The target is the head fiber protein from Peribacillus.

Target sequence: MTNFKAVVVEDIQANRLVVLAVKEKENEINIRLAQEGEVPDLLATRAIKEGETVYVTIKNRETWKAEAGAEIQAGVSVGTGKDGKIVEALGEDAPTIIGYSINAKMQGKLLAMSVM

Starting binder sequence: GLARSRRILRENQDEFVAFLRGSPFFRERAGGAIERLASMRDSGDFEARFELLDELLDLAAGADEDDRNGFVYYFLRFVKQLRIVRDLAAAAQ

Backbone model:
């Protein structure tokens, strides 16, 4: 694992899915909230305000705990919903699968998921 | 589809490998791992690439802040695309 410095380009609530944003400066890593259907790069574990510089620790192959945007059953495919929350990835209009739920959770609770 | 996703993976891997080769820190400490990664550019053995990524990520902790940030930028882009291609390839079986 390692850490790195990132600058947040919009407010991000705790336990939300995050993507790399457009690079603004050389060697600067910019991050924003993942939009519905996007494949995330990271998980924010705390609330971060726009323009804040944060140090992020990353590991390859980890379990993520992200806020559920709806009721999610254990052992199902999940994807990115609204507001960087996770939702079930089921049916014809499902978001891209980003992982599988480890446990069942109601909306607003933290769901453990394996990142695919 | 899968063909497009594989093309993007190759591009992201090439960028990551070029970064690593151009960094004295990584070249000096991980030259073997870098060249093994490069040799797997078209491999279906995704786990072998993930194992090299684990090694490189742990090594990056010893780099200075600029090298860590450069590393993480290319690492995250590559890892994300590697996962996408792995999953698409599995679904096509």
């Amino acid at each position: 694992m390692t850490n790195f410095k990132a600058v947040v380009v919009e407010d991000i609530q705790a336990n939300r899915l995050v993507v790399l944003a457009v690079k603004e400066k050389e060697n600067e890593i910019n991050i924003r909230l993942a939009q519905e259907g996007e494949v995330p790069d990271l998980l924010a574990t705390r609330a971060i305000k726009e323009g804040e510089t944060v140090y992020v620790t990353i590991k390859n192959r980890e379990t993520w705990k992200a806020e559920a945007g709806a009721e999610i059953q254990a052992g199902v495919s999940v994807g990115t919903g609204k507001d960087g929350k996770i939702v079930e990835a089921l049916g014809e209009d499902a978001p891209t699968i980003i992982g599988y739920s480890i446990n069942a959770k109601m909306q607003g609770k933290l769901l453990a998921m394996s990142v695919m | 589809g899968l063909a497009r996703s594989r093309r993007i993976l190759r591009e992201n891997q090439d960028e990551f490998v070029a970064f690593l080769r151009g960094s004295p820190f990584f070249r000096e400490r991980a030259g073997g791992a870098i060249e093994r990664l490069a040799s797997m550019r078209d491999s279906g053995d995704f786990e072998a690439r993930f194992e090299l990524l684990d090694e490189l990520l742990d090594l990056a902790a010893g780099a200075d802040e600029d090298d860590r940030n450069g590393f993480v930028y290319y690492f995250l882009r590559f890892v994300k695309q590697l996962r996408i291609v792995r999953d698409l390839a599995a679904a096509a079986q």

All structures and binding changes described here are computed predictions, not measurements.

## Round 1

The binder variant p.Glu47Leu, p.Leu53Phe, p.Ala61Glu is predicted to bind about as strongly as the parent sequence, here the starting design. On helix 3, Glu61 adds hydrogen bonds to target Thr2 and Asn3, while binder positions 47 and 54 lose their salt bridges to target Arg61. Gains and losses may cancel, and only an improvement replaces the parent.

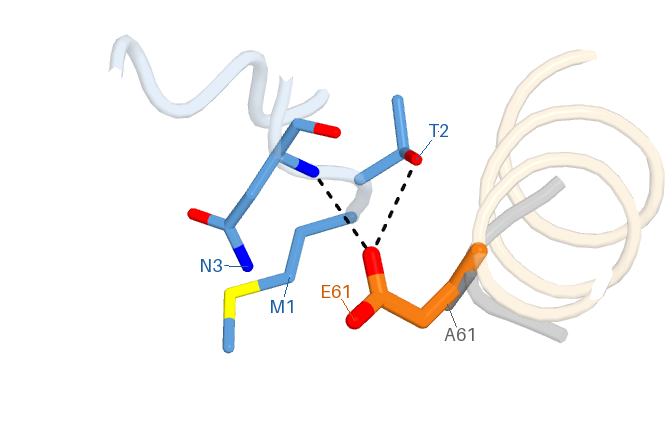
Binder p.Ala61Glu, with the old side chain in gray and the new in orange, beside target Met1, Thr2 and Asn3 in blue. Only one of the repeated predictions is pictured each time, with dashes for its possible hydrogen bonds; only those that persist from model to model count as bonds in the text.

## Round 2

The predicted effect of p.Asp54Ser, p.Asn69Lys and p.Ile84Leu on binding is strongly negative. In the parent, Asp54 pairs with target Arg61, Asn69 hydrogen-bonds to the backbone of target Lys5 and Asn27, and Ile84 meets target Val39. The variant cannot be placed reliably, so its contacts offer no explanation.

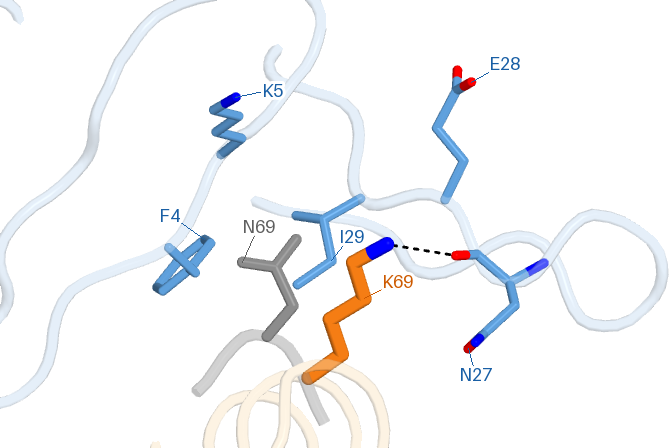
Binder p.Asn69Lys with target Lys5, Asn27 and Ile29.

## Round 3

With p.Glu47Trp, p.Leu57Ile, p.Asp58Met and p.Asp87Tyr, predicted recognition of the target is far poorer. The new aromatic rings find contacts, but binder position 57 stops packing against target Met1, Thr2 and Lys59, and position 58 loses its hydrogen bond to Met1. Loosening this patch may outweigh the additions.

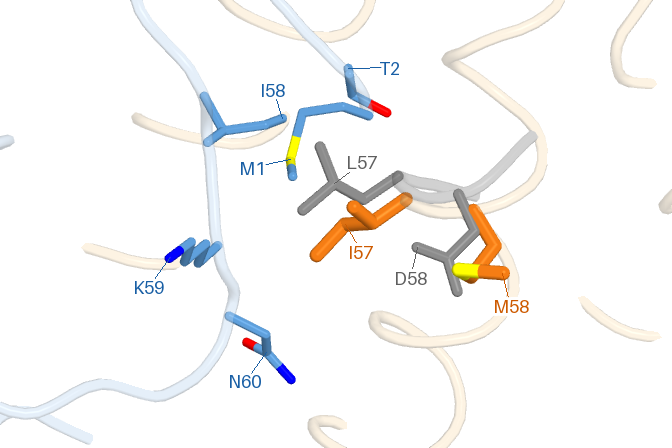
Binder p.Leu57Ile and p.Asp58Met near target Met1, Thr2 and Ile58.

## Round 4

The p.Phe50Trp, p.Ala60Asn, p.Glu65Gln, p.Arg86Tyr variant is expected to bind much less strongly than the parent sequence. The parent's Glu65 hydrogen-bonds to target Tyr55, and its Arg86 to the backbone of target Met116. No dependable arrangement emerges for the variant, leaving the cause open.

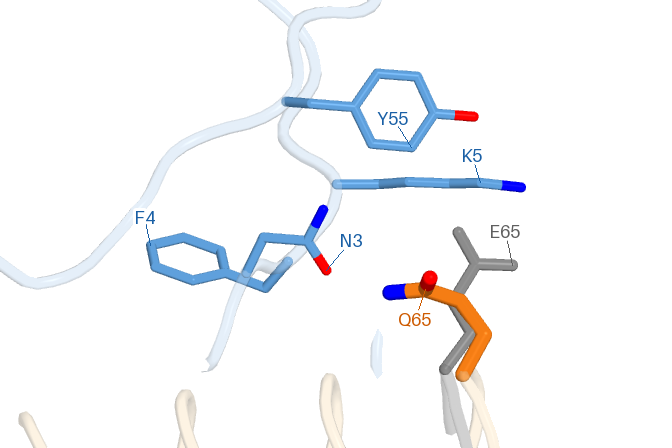
Binder p.Glu65Gln with target Lys5 and Tyr55.

## Round 5

The computed effect of p.Asn69Gln on binding is negative. The longer amide on helix 4 keeps the backbone hydrogen bonds to target Lys5 and Asn27 but leaves target Ile29. Distant contacts with target Thr2 and Met116 also change, suggesting that the extra length shifts this binder's fit.

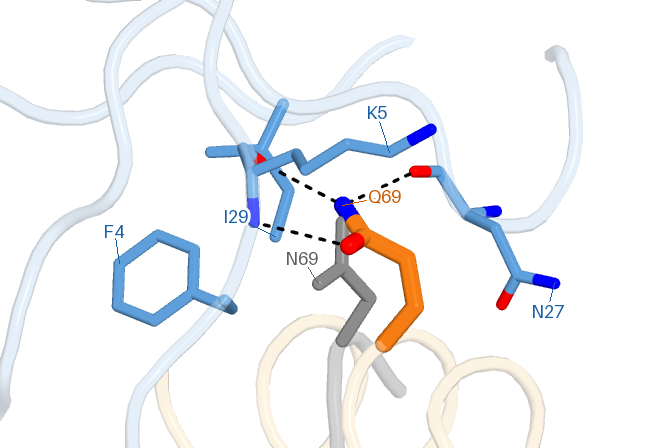
Binder p.Asn69Gln beside target Lys5, Asn27 and Ile29.

## Round 6

With p.Leu57Pro, p.Tyr73Phe and p.Val79Ile, modelled recognition is far poorer. The parent's Leu57 nestles between the target's N-terminus and its Ile58 to Asn60 stretch. Proline could distort helix 3 there, but the variant has no trustworthy placement and the mutations cannot be separated.

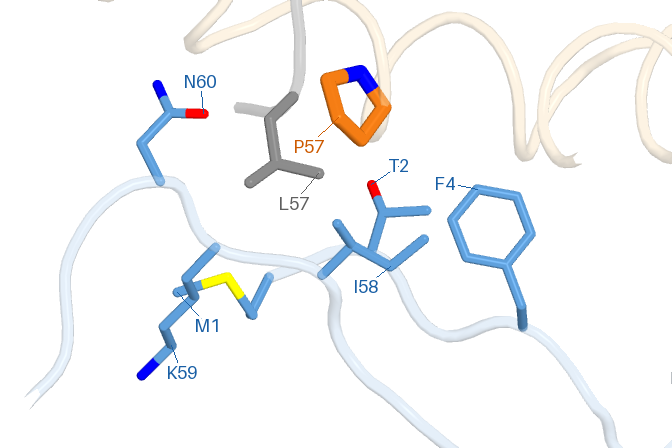
Binder p.Leu57Pro among target Met1, Thr2, Ile58 and Asn60.

## Round 7

The p.Leu57His, p.Asn69Ser, p.Arg83Phe variant is predicted to bind far less strongly than the parent sequence. Its position on the target is uncertain. Chemically, histidine makes binder position 57 more polar, serine shortens the reach of position 69, and phenylalanine cannot reproduce Arg83's hydrogen bond to the backbone of target Met116.

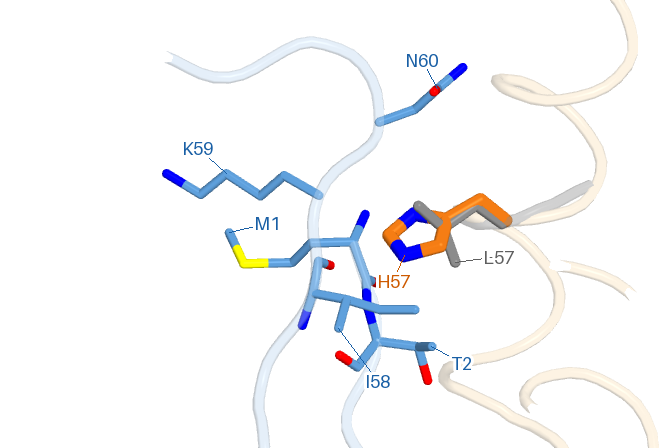
Binder p.Leu57His, overlaid on the earlier design's pose, with target Met1, Thr2 and Ile58.

## Round 8

The predicted effect of p.Val79Arg on binding is positive. Valine at this helix 4 position makes no lasting contact, whereas arginine hydrogen-bonds to the backbone of target Lys59. Its long side chain, tipped with hydrogen-bond donors, probably spans a gap that valine cannot. This variant becomes the parent sequence.

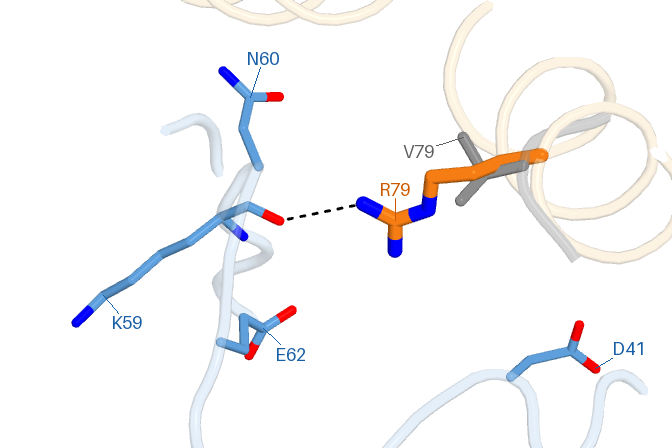
Binder p.Val79Arg with target Asp41, Lys59 and Asn60.

## Round 9

With p.Phe50Ala, p.Asn69Gln, p.Lys80Arg and p.Asp87Gly, predicted recognition is better. The backbone of binder Ala50 gains a hydrogen bond to target Asn60, perhaps because a smaller residue allows a closer approach. Binder Gln69 lies against target Lys5 and Asn27, binder Arg80 preserves the salt bridge to target Asp41, and binder Gly87 largely releases target Met116.

All four mutations carry forward. Since p.Asn69Gln alone is unfavorable in round 5, either its effect depends on the surrounding sequence or the others compensate for it.

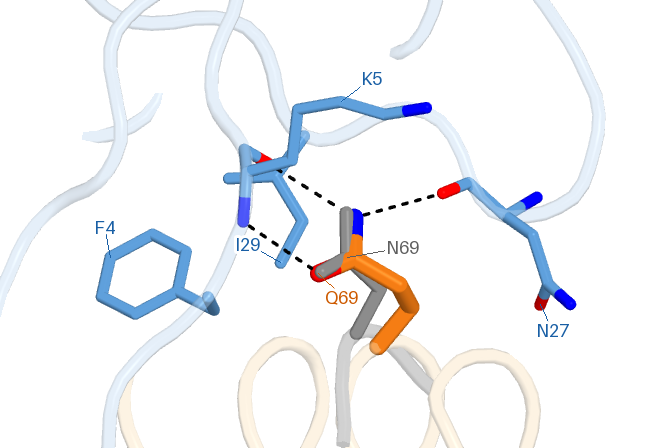
Binder p.Asn69Gln with target Phe4, Lys5, Asn27 and Ile29.

## Round 10

The p.Glu47Arg, p.Leu76Thr, p.Arg80Tyr variant is expected to bind much less strongly than the parent sequence. Binder positions 47 and 80 lose their salt bridges to target Arg61 and Asp41, respectively, and the smaller threonine no longer reaches target Ile58. Lost charge pairing and reduced hydrophobic cover may both contribute.

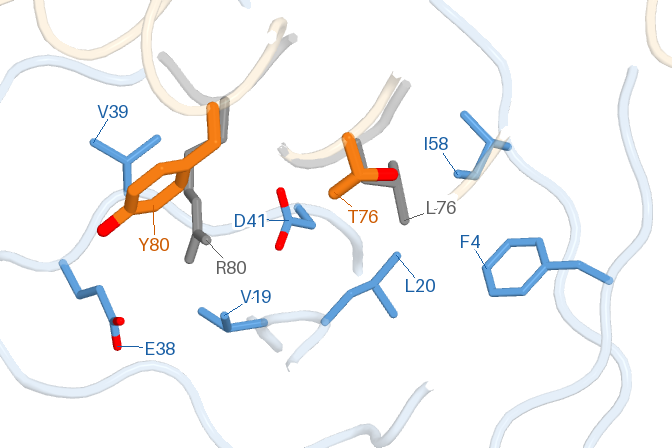
Binder p.Arg80Tyr and p.Leu76Thr near target Leu20, Val39, Asp41 and Ile58.

## Round 11

The modelled effect of p.Leu53Asn, p.Phe75His and p.Arg79Trp on binding is negative. Binder His75 only grazes target Ile58, where phenylalanine rests in the parent. Binder Trp79 leans on target Asn60 but lacks arginine's hydrogen bonds to the backbone of target Asp41 and Lys59, so bulk may be a poor substitute.

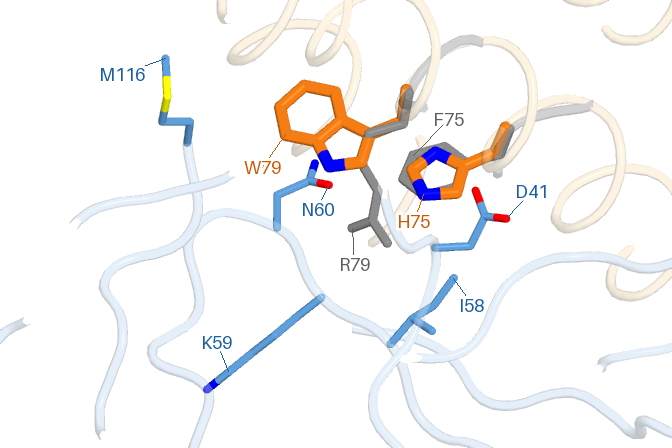
Binder p.Arg79Trp and p.Phe75His with target Asp41, Ile58, Lys59 and Asn60.

## Round 12

With p.Ala50Ser, p.Arg80Tyr and p.Arg86Ser, computed recognition is far poorer. Neither serine holds a stable contact, and binder Tyr80 meets target Val39 without pairing with target Asp41. Both variants containing Tyr80 fare badly, which suggests a need for positive charge here, although neither isolates the mutation.

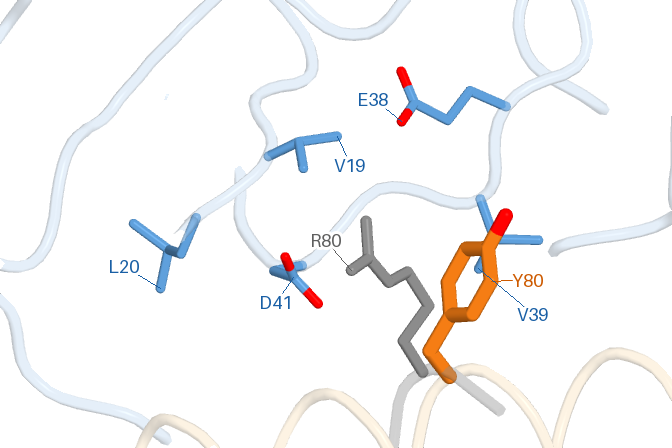
Binder p.Arg80Tyr beside target Val39 and Asp41.

## Round 13

The p.Asn12Leu, p.Glu51Asp, p.Glu55Ala, p.Gln69Asn variant is predicted to bind less strongly than the parent sequence. Binder Asp51 gains a salt bridge to target Arg61, but binder Asn69 keeps only the hydrogen bond to target Asn27. Losing target Lys5 at this position is a plausible cause, as binder positions 12 and 55 stay out of contact.

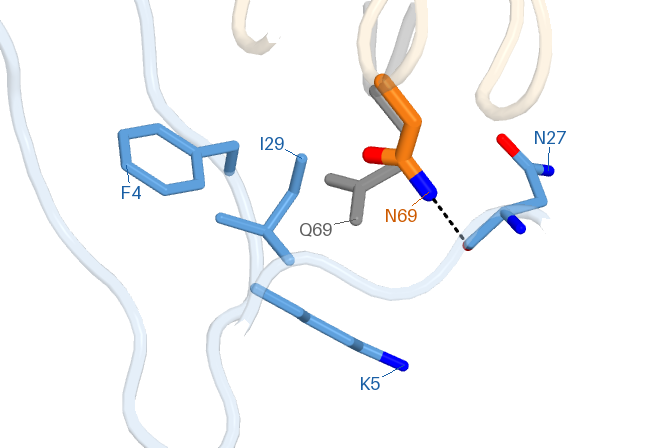
Binder p.Gln69Asn near target Lys5 and Asn27.

## Round 14

The predicted effect of p.Glu51Asp, p.Gly70Asp and p.Tyr74Glu on binding is positive. Binder Asp51 again turns a glancing contact with target Arg61 into a salt bridge, now with binder Gln69 retained. On helix 4, Asp70 hydrogen-bonds to target Asn27, which glycine hardly reaches, while Glu74 stays clear of the target. The added polar contacts may explain the gain, and all three mutations join the parent sequence.

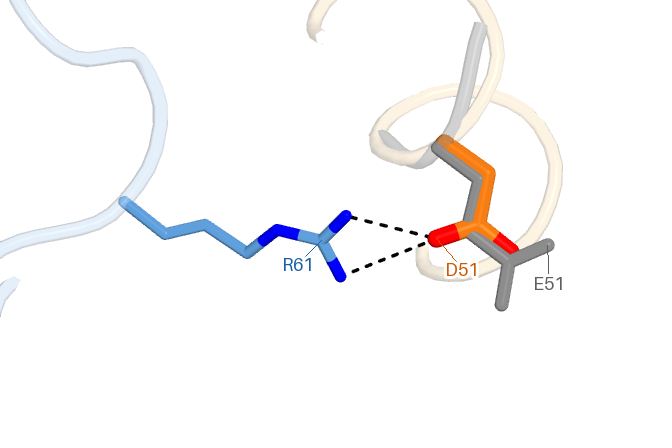
Binder p.Glu51Asp with target Arg61.

## Round 15

With p.Asp70Tyr, predicted recognition is essentially intact. The tyrosine lies against target Asn27, bonds to it through the backbone and also hydrogen-bonds to target Glu26. These contacts appear to stand in for aspartate's, so a negative charge seems unnecessary here. The parent keeps Asp70.

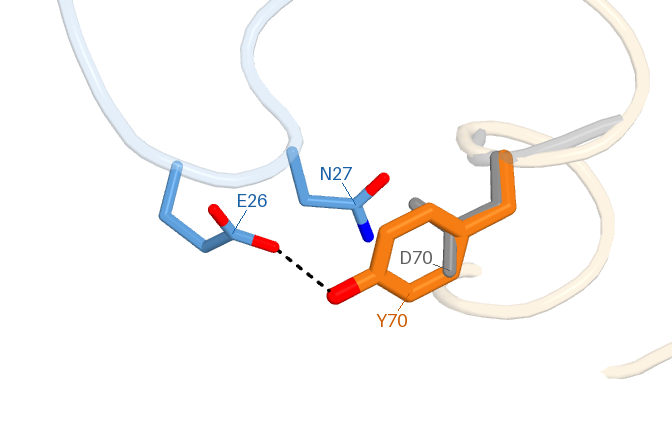
Binder p.Asp70Tyr beside target Glu26 and Asn27.

## Round 16

The p.Asp54Glu, p.Leu57Gly, p.Ala61Gly, p.Asp70Thr variant is expected to bind less strongly than the parent sequence. Binder position 54 abandons target Asn60 and Arg61 for Lys59, and position 70 loses target Asn27. The glycines remove side-chain packing around target Thr2 and may also make helix 3 less stable.

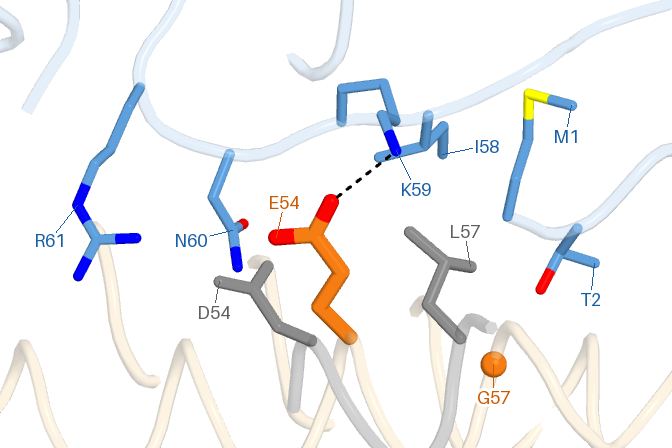
Binder p.Leu57Gly and p.Asp54Glu with target Thr2, Lys59, Asn60 and Arg61.

## Round 17

The computed effect of p.Asp51Glu, p.Ala61Leu and p.Arg79Lys on binding is strongly negative. The parent's Arg79 hydrogen-bonds to the backbone of target Asp41, Lys59 and Asn60, whereas lysine bonds only to Asn60, suggesting that charge alone is insufficient. Binder Leu61 merely brushes target Thr2 and may share the blame. Binder Glu51 still pairs with target Arg61, but binder Glu47 no longer does.

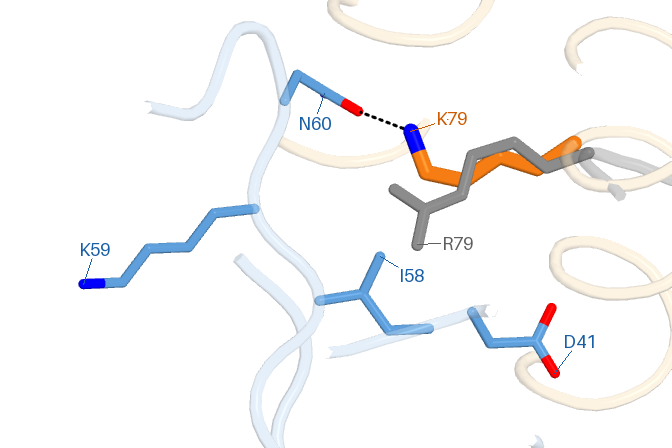
Binder p.Arg79Lys near target Asp41, Lys59 and Asn60.

## Round 18

With p.Asp51Trp, modelled recognition is about unchanged. Tryptophan trades the salt bridge with target Arg61 for packing against it. Aromatic rings can interact favorably with arginine, which may offset the lost charge pair. The parent keeps Asp51.

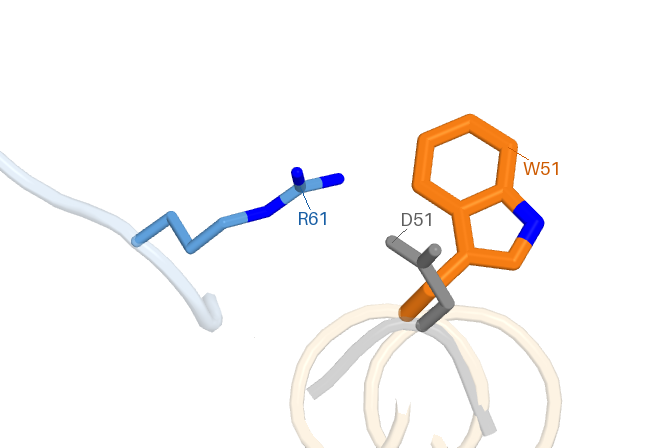
Binder p.Asp51Trp beside target Arg61.

## The resulting design

The best design is the round 14 variant, predicted to bind far better than the start and with a confidently modelled interface. It carries p.Phe50Ala, p.Glu51Asp, p.Asn69Gln, p.Gly70Asp, p.Tyr74Glu, p.Val79Arg, p.Lys80Arg and p.Asp87Gly.

Final binder sequence: GLARSRRILRENQDEFVAFLRGSPFFRERAGGAIERLASMRDSGDFEARADLLDELLDLAAGADEDDRQDFVYEFLRFRRQLRIVRGLAAAAQ

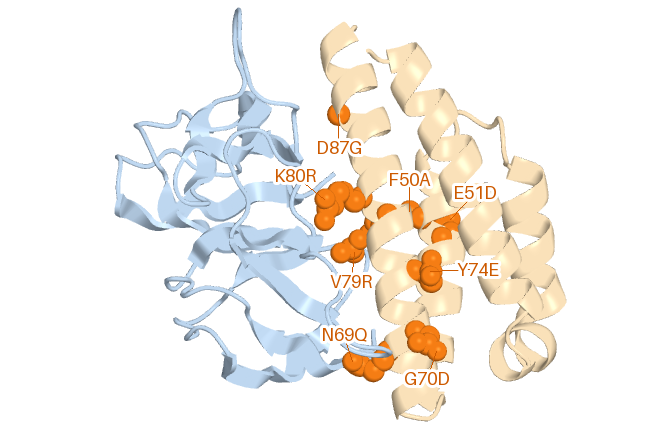
The whole final complex, with the target in pale blue, the binder in pale orange and side chains that differ from the start as orange spheres.

## What this target wants

On binder helix 4, the predictions favor arginine at 79, the only mutation that improves the design on its own, probably by reaching the target backbone around Lys59. They also favor lysine or arginine at 80, opposite target Asp41, and an amide at 69, where the choice between asparagine and glutamine seems to depend on context. Binder Val72, Tyr73, Phe75 and Leu76 cover the hydrophobic surface formed by target Phe4, Leu20, Ile29 and Ile58.

On helix 3, the favored pattern is leucine at 57 against the target's N-terminus, aspartate at 54 beside target Asn60 and Arg61, and alanine at 50 with acidic neighbors. Binder positions 51 and 70 are more permissive, each accepting an aromatic residue in place of aspartate.

The predictions argue against replacing binder Leu57, putting lysine or tryptophan at 79 or tyrosine at 80, and making 75 or 76 polar. Each of these warnings comes from combined mutations, so the cost of any single change remains an inference.